Client: Which surface of the target does this antibody cover?

Consultant: A largely helical, polar patch on an Xre-family prophage protein from Lactiplantibacillus plantarum. All structures and binding outcomes here are computed, not measured.

Client: Here is the target: MAKNTAMIIAENIRIQMAINNIHVTDMANNIGISRNTITNLKSGRMKMIQIRTLENVANYFEITVGELVTEHHLGVS

And the starting Fv: VH: EVQLVESGGGLVQPGGSLRLSCAASGFTFDMYAMSWVRQAPGKGLEWVSVIYVGGNTYYADSVKGRFTISRHNSKNTLYLQMNSLRAEDTAVYYCARTRFTFRVWGQGTTVTVSS VL: DIVMTQSPSFLSASVGDRVTITCRASQGIAIKRLAWYQQKPGKAPKLLIYATSNLESGVPSRFSGSGSGTEFTLTISSLQPEDFATYYCQQGDSGGSWTFGQGTKLEIK

Structure prediction before any mutation:
Amino acid sequence: MAKNTAMIIAENIRIQMAINNIHVTDMANNIGISRNTITNLKSGRMKMIQIRTLENVANYFEITVGELVTEHHLGVS
Amino acid sequence: EVQLVESGGGLVQPGGSLRLSCAASGFTFDMYAMSWVRQAPGKGLEWVSVIYVGGNTYYADSVKGRFTISRHNSKNTLYLQMNSLRAEDTAVYYCARTRFTFRVWGQGTTVTVSS
Amino acid sequence: DIVMTQSPSFLSASVGDRVTITCRASQGIAIKRLAWYQQKPGKAPKLLIYATSNLESGVPSRFSGSGSGTEFTLTISSLQPEDFATYYCQQGDSGGSWTFGQGTKLEIK
């Protein structure tokens, strides 16, 4: 069953946060986006995402935007 | 092609000030966190400060309140303002492109704090 | 801050030897946060290994890294003359802090 892109991004963000012990506050402060935006991103509730936001999130986790938007399993990427 | 070049090092008296610059090229500067890392003569590496993509800054305890990291994204330049300098600040100062690790380093600029 | 402790601090070995440098963290760290650097006299450090075991582009395959939790290792499988250097482990981005081990100076006999 295929997930939509917002759900894939959300799952990948949650995985990266868990692996690296990163909290919503850490991301907000270090990327410069609101806590609410991060909460919506990690829950899959974002209907529109700026390309710049995706780039900044991917860069923070040291992954590509392609990896961020592609369905993965833990330890596969 | 990816390159970091530090400048602004020199000899300064204790209590003095100095401003370091780091010119970046070959990558999209505003997409990366940037750090200063220093190395005192004959000693190991010490992380000094980071500035993140969103502008948040963090400092090693040894420099808090005395050093200020900043960046000018449209000029691809990183800065370190060093105030109230002490002899123990004597080191080679490196600029480094930062994520969880420091993948790209400059060649360093030497700061000597001596009477 | 997380303290990184390397052993040994100094190592003398012959060309062809297998050498292992260890790094111990004062608390557990995620694999992604651990790196190894090589520094030759008068030069900037060079990234060798990132995320505990991933070889940086252009680094010879005789270098490898492993570990988890609080214990990490850098191994050189067959020491070469150009491997004379000081080696540092590093943990990164723990609450906006990066810390290095004290270094291991490797001399070639």

Consultant: Numbering runs sequentially along each chain. Residues without a heavy-chain or light-chain label are the target's.

Client: The first trial puts leucine in place of heavy-chain Phe100 and arginine in place of light-chain Lys32.

Consultant: The phenylalanine rests against Ile22, the lysine against Asn20. Predicted binding is greatly reduced. No reliable pose emerges to show which edit is responsible.

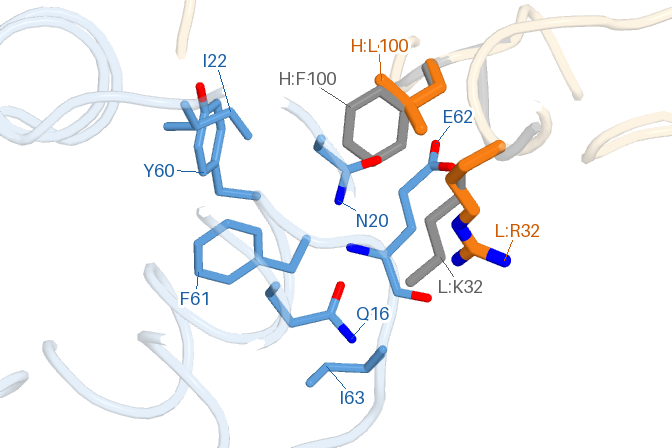
Heavy-chain Leu100 and light-chain Arg32 are overlaid on the earlier pose near Asn20 and Ile22, with old side chains gray, new ones orange and target residues blue. Each close-up shows one of several predicted models, with close polar atoms joined by dashes; the text counts only contacts that most of the models share.

Client: What about leucine in place of heavy-chain Met31, asparagine in place of light-chain Ala30 and arginine in place of light-chain Lys32?

Consultant: The methionine lies against Glu55 and Asn59; the other two touch Asn20, the alanine only faintly. This is predicted to bind better and becomes the running best. Leucine meets Arg52 and Asn56, asparagine hydrogen-bonds to Ile19's backbone, and arginine leans on Ile19. Heavy-chain Val53 and heavy-chain Gly54 gain backbone bonds to target Asn30, suggesting a better overall fit.

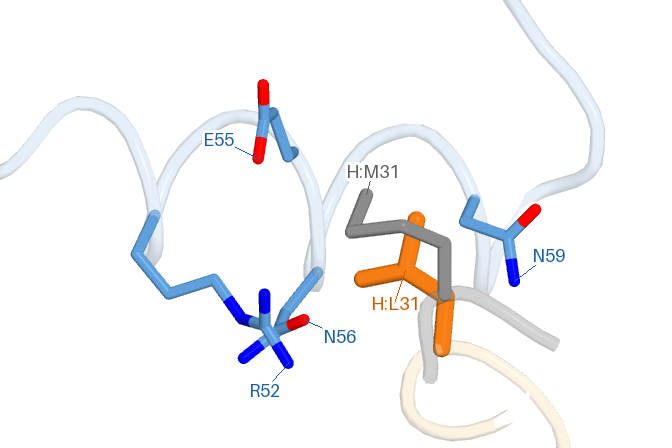
Leucine replaces heavy-chain Met31 near Arg52 and Asn56.

Client: And restoring heavy-chain Met31 and light-chain Lys32, with phenylalanine in place of heavy-chain Arg103?

Consultant: The outgoing leucine touches Arg52 and Asn56, the light-chain arginine touches Ile19, and heavy-chain Arg103 forms a salt bridge with Glu62. Predicted affinity decreases. Methionine returns to Glu55 and Asn59, lysine scarcely reaches the target, and phenylalanine finds no lasting partner. The lost charge pair may contribute.

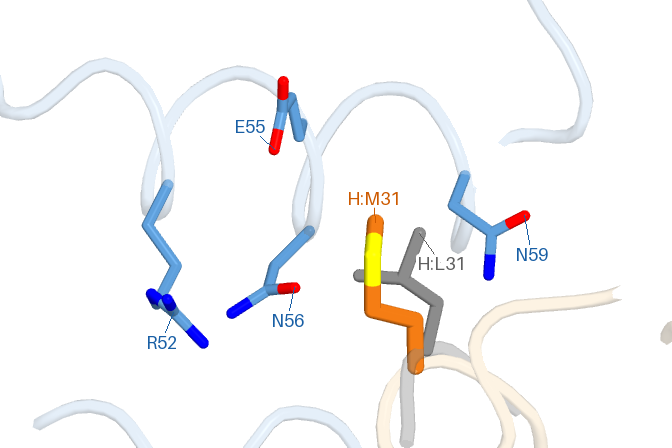
Methionine replaces heavy-chain Leu31 near Glu55 and Asn59.

Client: Glutamine in place of heavy-chain Asp30, and serine in place of light-chain Asn30?

Consultant: The aspartate pairs with Arg52, and the asparagine bonds to Ile19's backbone. The edits are predicted to destabilize the complex severely. There is no dependable pose, but removing a charge and shortening a donor could cost both links.

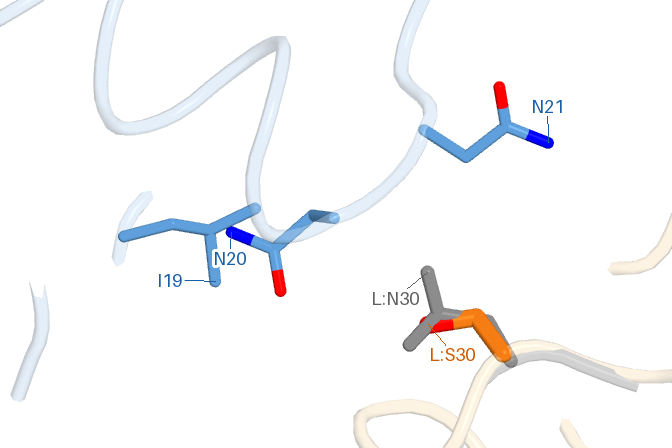
Serine replaces light-chain Asn30 near Ile19.

Client: Within the heavy chain, how about asparagine in place of Leu31, threonine in place of Val53 and isoleucine in place of Phe100?

Consultant: On the target, leucine contacts Arg52 and Asn56, valine Ile31, and phenylalanine Asn20 and Ile22. The variant is predicted to bind far worse, and its placement is uncertain. Making two nonpolar contacts polar may hurt, though no edit is isolated.

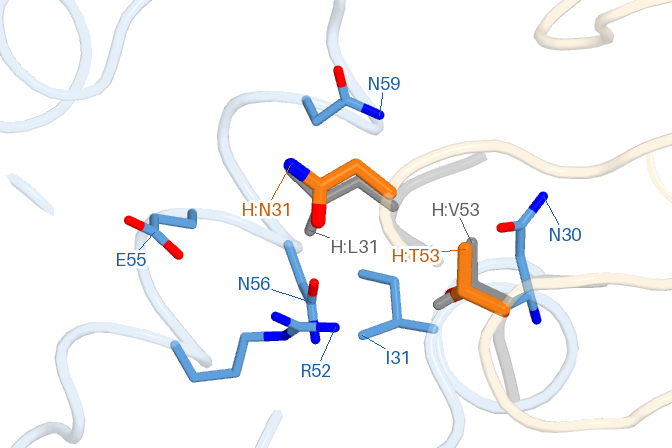
Heavy-chain Asn31 and heavy-chain Thr53 are overlaid on the earlier pose near target Ile31 and Arg52.

Client: Isoleucine in place of heavy-chain Leu31, with tryptophan in place of heavy-chain Phe100?

Consultant: The old residues have those same partners. Predicted binding is reduced. Isoleucine shifts to Asn59, tryptophan keeps only Ile22, and both backbone bonds to target Asn30 disappear. Altered branching or extra bulk may displace the loops.

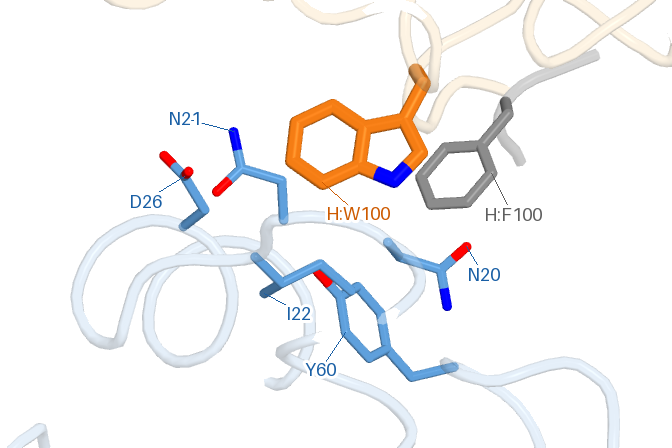
Tryptophan replaces heavy-chain Phe100 near Asn20 and Ile22.

Client: What of glycine in place of heavy-chain Arg99 and serine in place of light-chain Gly92?

Consultant: The arginine lies along Tyr60 and Glu62, bonding to Tyr60's backbone; the light-chain glycine has no regular partner. Predicted affinity increases, and both edits are kept. The new glycine just grazes Glu62, and serine makes no stable contact, so the contacts don't explain the gain.

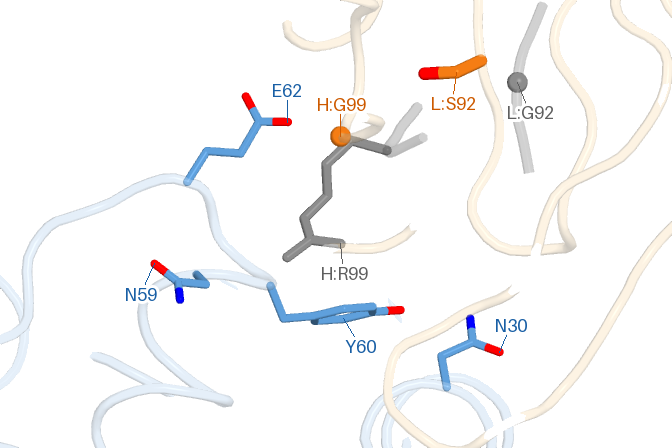
Heavy-chain Gly99 and light-chain Ser92 appear with Tyr60 and Glu62.

Client: Phenylalanine in place of heavy-chain Leu31, and leucine in place of light-chain Arg33?

Consultant: Heavy-chain Leu31 now touches Arg52 and Glu55, while the arginine bonds to Asn20's backbone. This is predicted to impair binding greatly. Phenylalanine keeps both neighbors, but the new leucine only brushes Asn20. Its side chain cannot hydrogen-bond, a plausible cost.

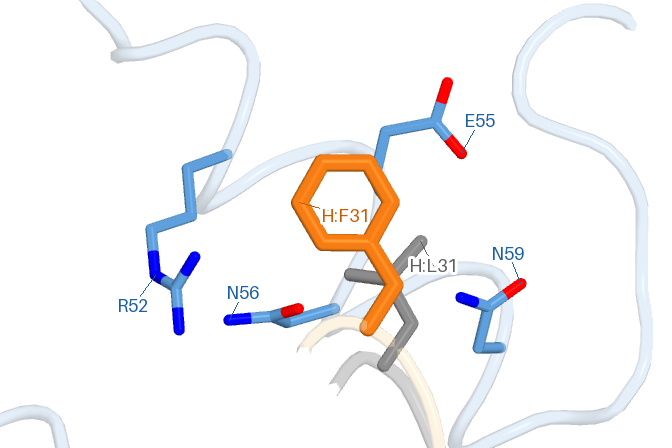
Phenylalanine replaces heavy-chain Leu31 near Arg52 and Glu55.

Client: Arginine in place of heavy-chain Tyr52, and glutamine in place of light-chain Arg32?

Consultant: The originals touch target Asn30 and Ile19, respectively. Predicted binding is essentially unchanged, so the running best stays. Arginine adds a hydrogen bond to target Asn30, and glutamine touches Ile19 and Asn20. Both seem adequate substitutes.

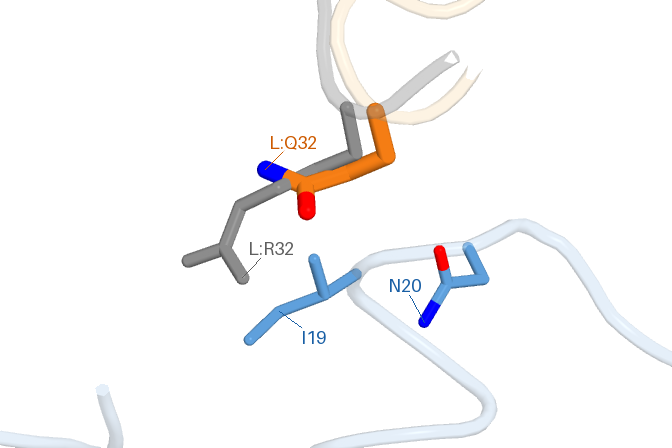
Glutamine replaces light-chain Arg32 near Ile19 and Asn20.

Client: How about leucine in place of heavy-chain Phe102 and lysine in place of light-chain Gly96?

Consultant: Neither old residue consistently reaches the target. The pair is predicted to stabilize the complex and is carried forward. Leucine still lacks a partner, while lysine forms a salt bridge with Asp26, which may explain the gain, although it isn't tested alone.

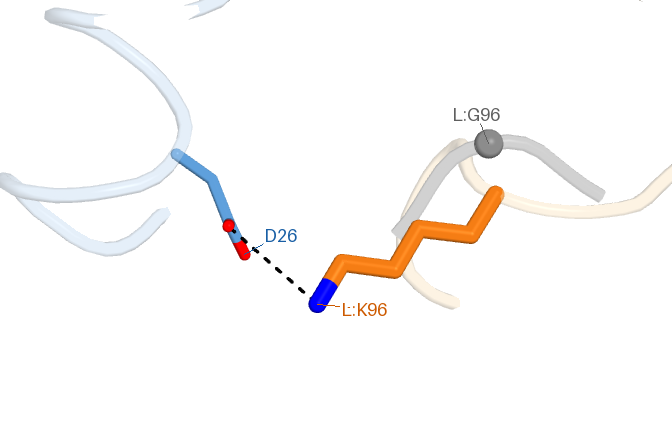
Lysine replaces light-chain Gly96 near Asp26.

Client: In the heavy chain, threonine in place of Asp30, phenylalanine in place of Leu31 and proline in place of Tyr52?

Consultant: On the target, aspartate pairs with Arg52; leucine touches Arg52, Glu55 and Asn56; tyrosine covers Asn30 and Tyr60. Predicted affinity decreases sharply, leaving no trustworthy pose. Lost charge, crowding or proline's constrained backbone could each matter.

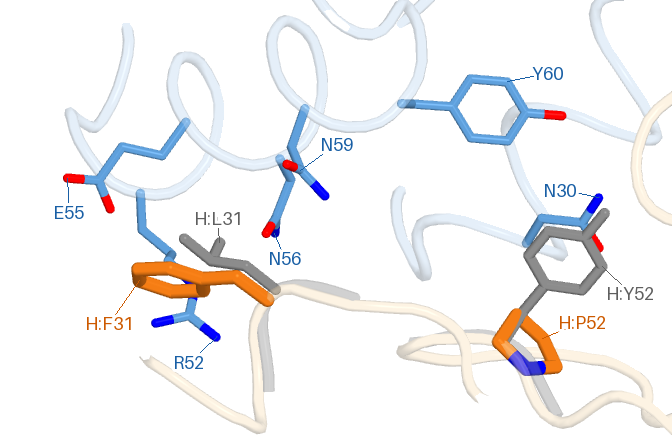
Heavy-chain Phe31 and heavy-chain Pro52 are overlaid on the earlier pose near Arg52 and Tyr60.

Client: Isoleucine in place of heavy-chain Leu31, with methionine in place of heavy-chain Phe100?

Consultant: Leucine sits as before, and phenylalanine now spans Asn20, Ile22, Phe61 and Glu62. This is predicted to bind much worse. Isoleucine loses Arg52, Asn56 and a backbone bond to Asn59; methionine loses Ile22 and Phe61. Poorer packing is a likely cause.

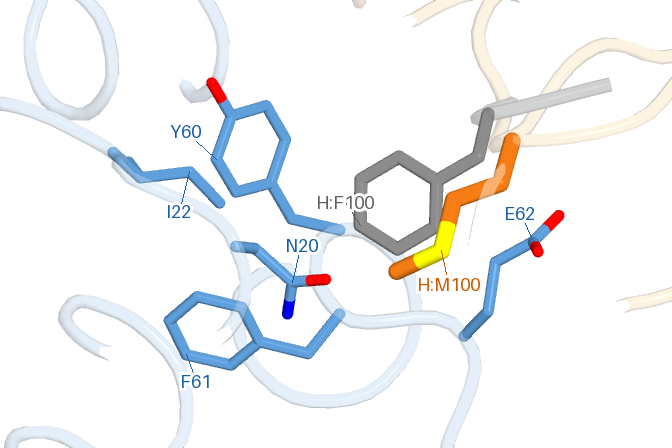
Methionine replaces heavy-chain Phe100 near Asn20 and Glu62.

Client: Tyrosine in place of heavy-chain Gly99, and lysine in place of heavy-chain Arg103?

Consultant: Glycine skims Glu62, and arginine pairs with it. The edits are predicted to impair binding. Tyrosine reaches Asn59 and Glu62, but lysine loses the salt bridge, suggesting that arginine's reach and shape matter beyond its charge.

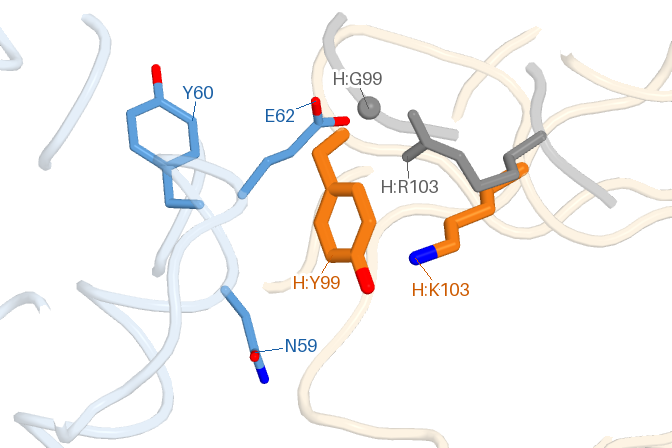
Heavy-chain Tyr99 and heavy-chain Lys103 appear with Asn59 and Glu62.

Client: Serine in place of heavy-chain Asn56, and histidine in place of light-chain Asn30?

Consultant: The first asparagine touches Asn29 and bonds to target Asn30; the second bonds to Ile19's backbone. Predicted binding is about the same, and neither edit is kept. Serine preserves its bond, while histidine simply rests on Ile19. Hydrogen bonds lost at Ile19 and Asn20 may be offset by new heavy-chain contacts.

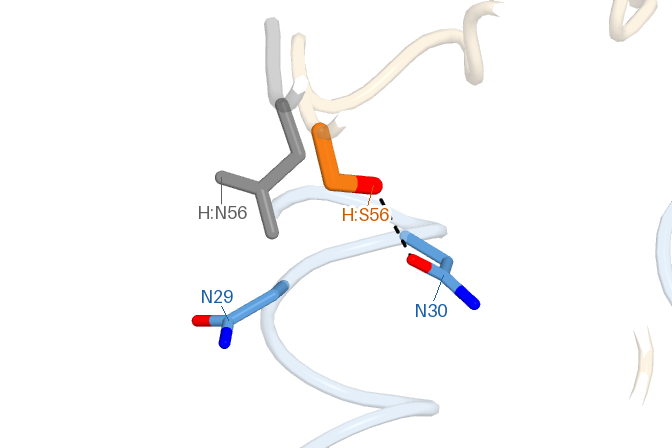
Serine replaces heavy-chain Asn56 near target Asn29 and Asn30.

Client: Histidine in place of heavy-chain Leu31, and serine in place of heavy-chain Tyr52?

Consultant: Leucine lies against Arg52, Glu55 and Asn56, tyrosine against target Asn30 and Tyr60. Predicted binding is strongly reduced. Histidine bonds to Asn59 and serine to Asn29's backbone, but their packing against Arg52, Asn56 and Tyr60 is gone. The new bonds apparently cannot compensate.

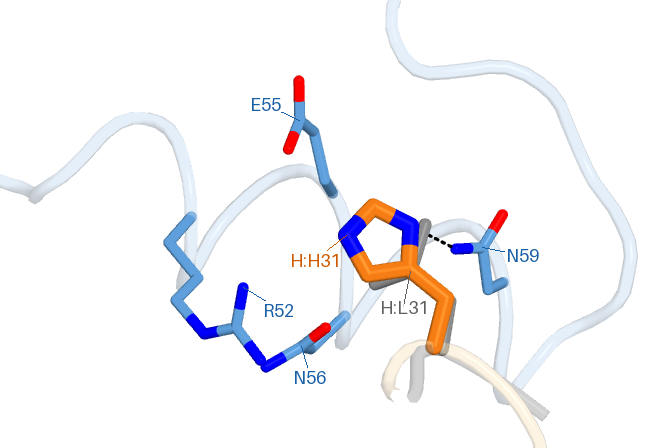
Histidine replaces heavy-chain Leu31 near Glu55 and Asn59.

Client: What about glutamate in place of light-chain Asp93 and glycine in place of light-chain Ser94?

Consultant: Neither original holds a persistent target contact. The edits are predicted to improve binding and join the running best. Glutamate only brushes Asn21, and glycine has no partner, leaving the reason unclear.

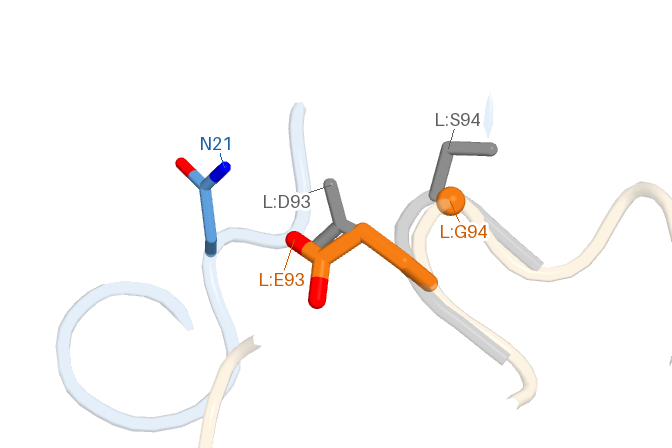
Light-chain Glu93 and light-chain Gly94 appear with Asn21.

Client: Isoleucine in place of heavy-chain Phe100, and valine in place of light-chain Asn30?

Consultant: Phenylalanine touches Asn20 and Glu62, with a backbone bond to the latter; asparagine bonds to Ile19's backbone. Predicted affinity increases, and both edits stay. Those bonds vanish, though isoleucine keeps both neighbors and valine grazes Ile19. Heavy-chain Thr101 gains bonds to Glu62, and heavy-chain Tyr32 one to Asn59, so the loops may settle more favorably. Isoleucine's earlier poor showing may reflect its accompanying edits or surroundings.

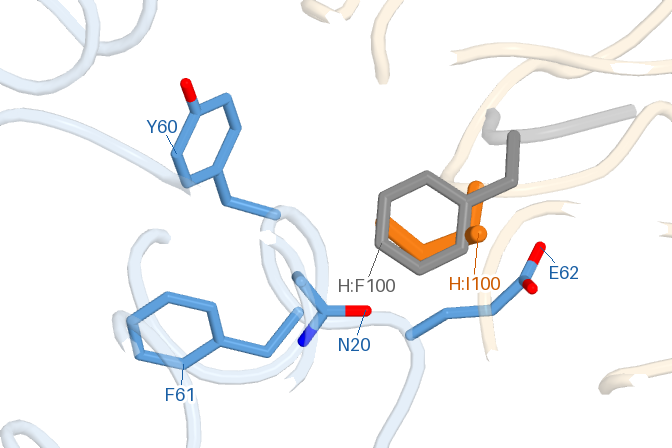
Isoleucine replaces heavy-chain Phe100 near Asn20 and Glu62.

Client: Which design is best overall?

Consultant: That one, with a confidently modelled interface, is predicted to bind far better than the start: VH: EVQLVESGGGLVQPGGSLRLSCAASGFTFDLYAMSWVRQAPGKGLEWVSVIYVGGNTYYADSVKGRFTISRHNSKNTLYLQMNSLRAEDTAVYYCARTGITLRVWGQGTTVTVSS VL: DIVMTQSPSFLSASVGDRVTITCRASQGIVIRRLAWYQQKPGKAPKLLIYATSNLESGVPSRFSGSGSGTEFTLTISSLQPEDFATYYCQQSEGGKSWTFGQGTKLEIK

Its heavy chain carries the new Leu31, Gly99, Ile100 and Leu102; its light chain carries Val30, Arg32, Ser92, Glu93, Gly94 and Lys96.

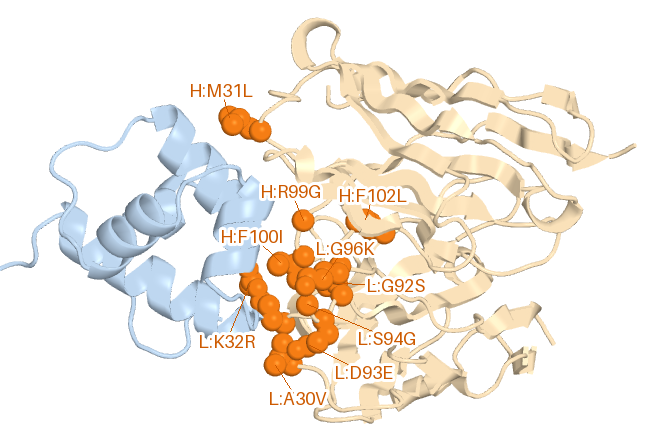
The final complex shows the target in pale blue, the binder in pale orange and the changed side chains as orange spheres.

Client: So what does this target want from a binder?

Consultant: The predictions favor complementary charges: heavy-chain Asp30 for Arg52, heavy-chain Arg103 for Glu62 and light-chain Lys96 for Asp26. For packing, they favor leucine at heavy-chain 31, isoleucine or phenylalanine at heavy-chain 100, and a large residue, tyrosine or arginine, at heavy-chain 52. Hydrogen bonds complete the modelled interface, notably from light-chain Arg32 and light-chain Arg33 to Asn20, from heavy-chain Thr101 to Glu62, and from the second heavy-chain binding loop to target Asn30.

Because edits come in groups, single-position lessons remain inferences. Still, the predictions argue against breaking the salt bridges, replacing heavy-chain Leu31, making light-chain 33 nonpolar, or trading broad packing for isolated hydrogen bonds.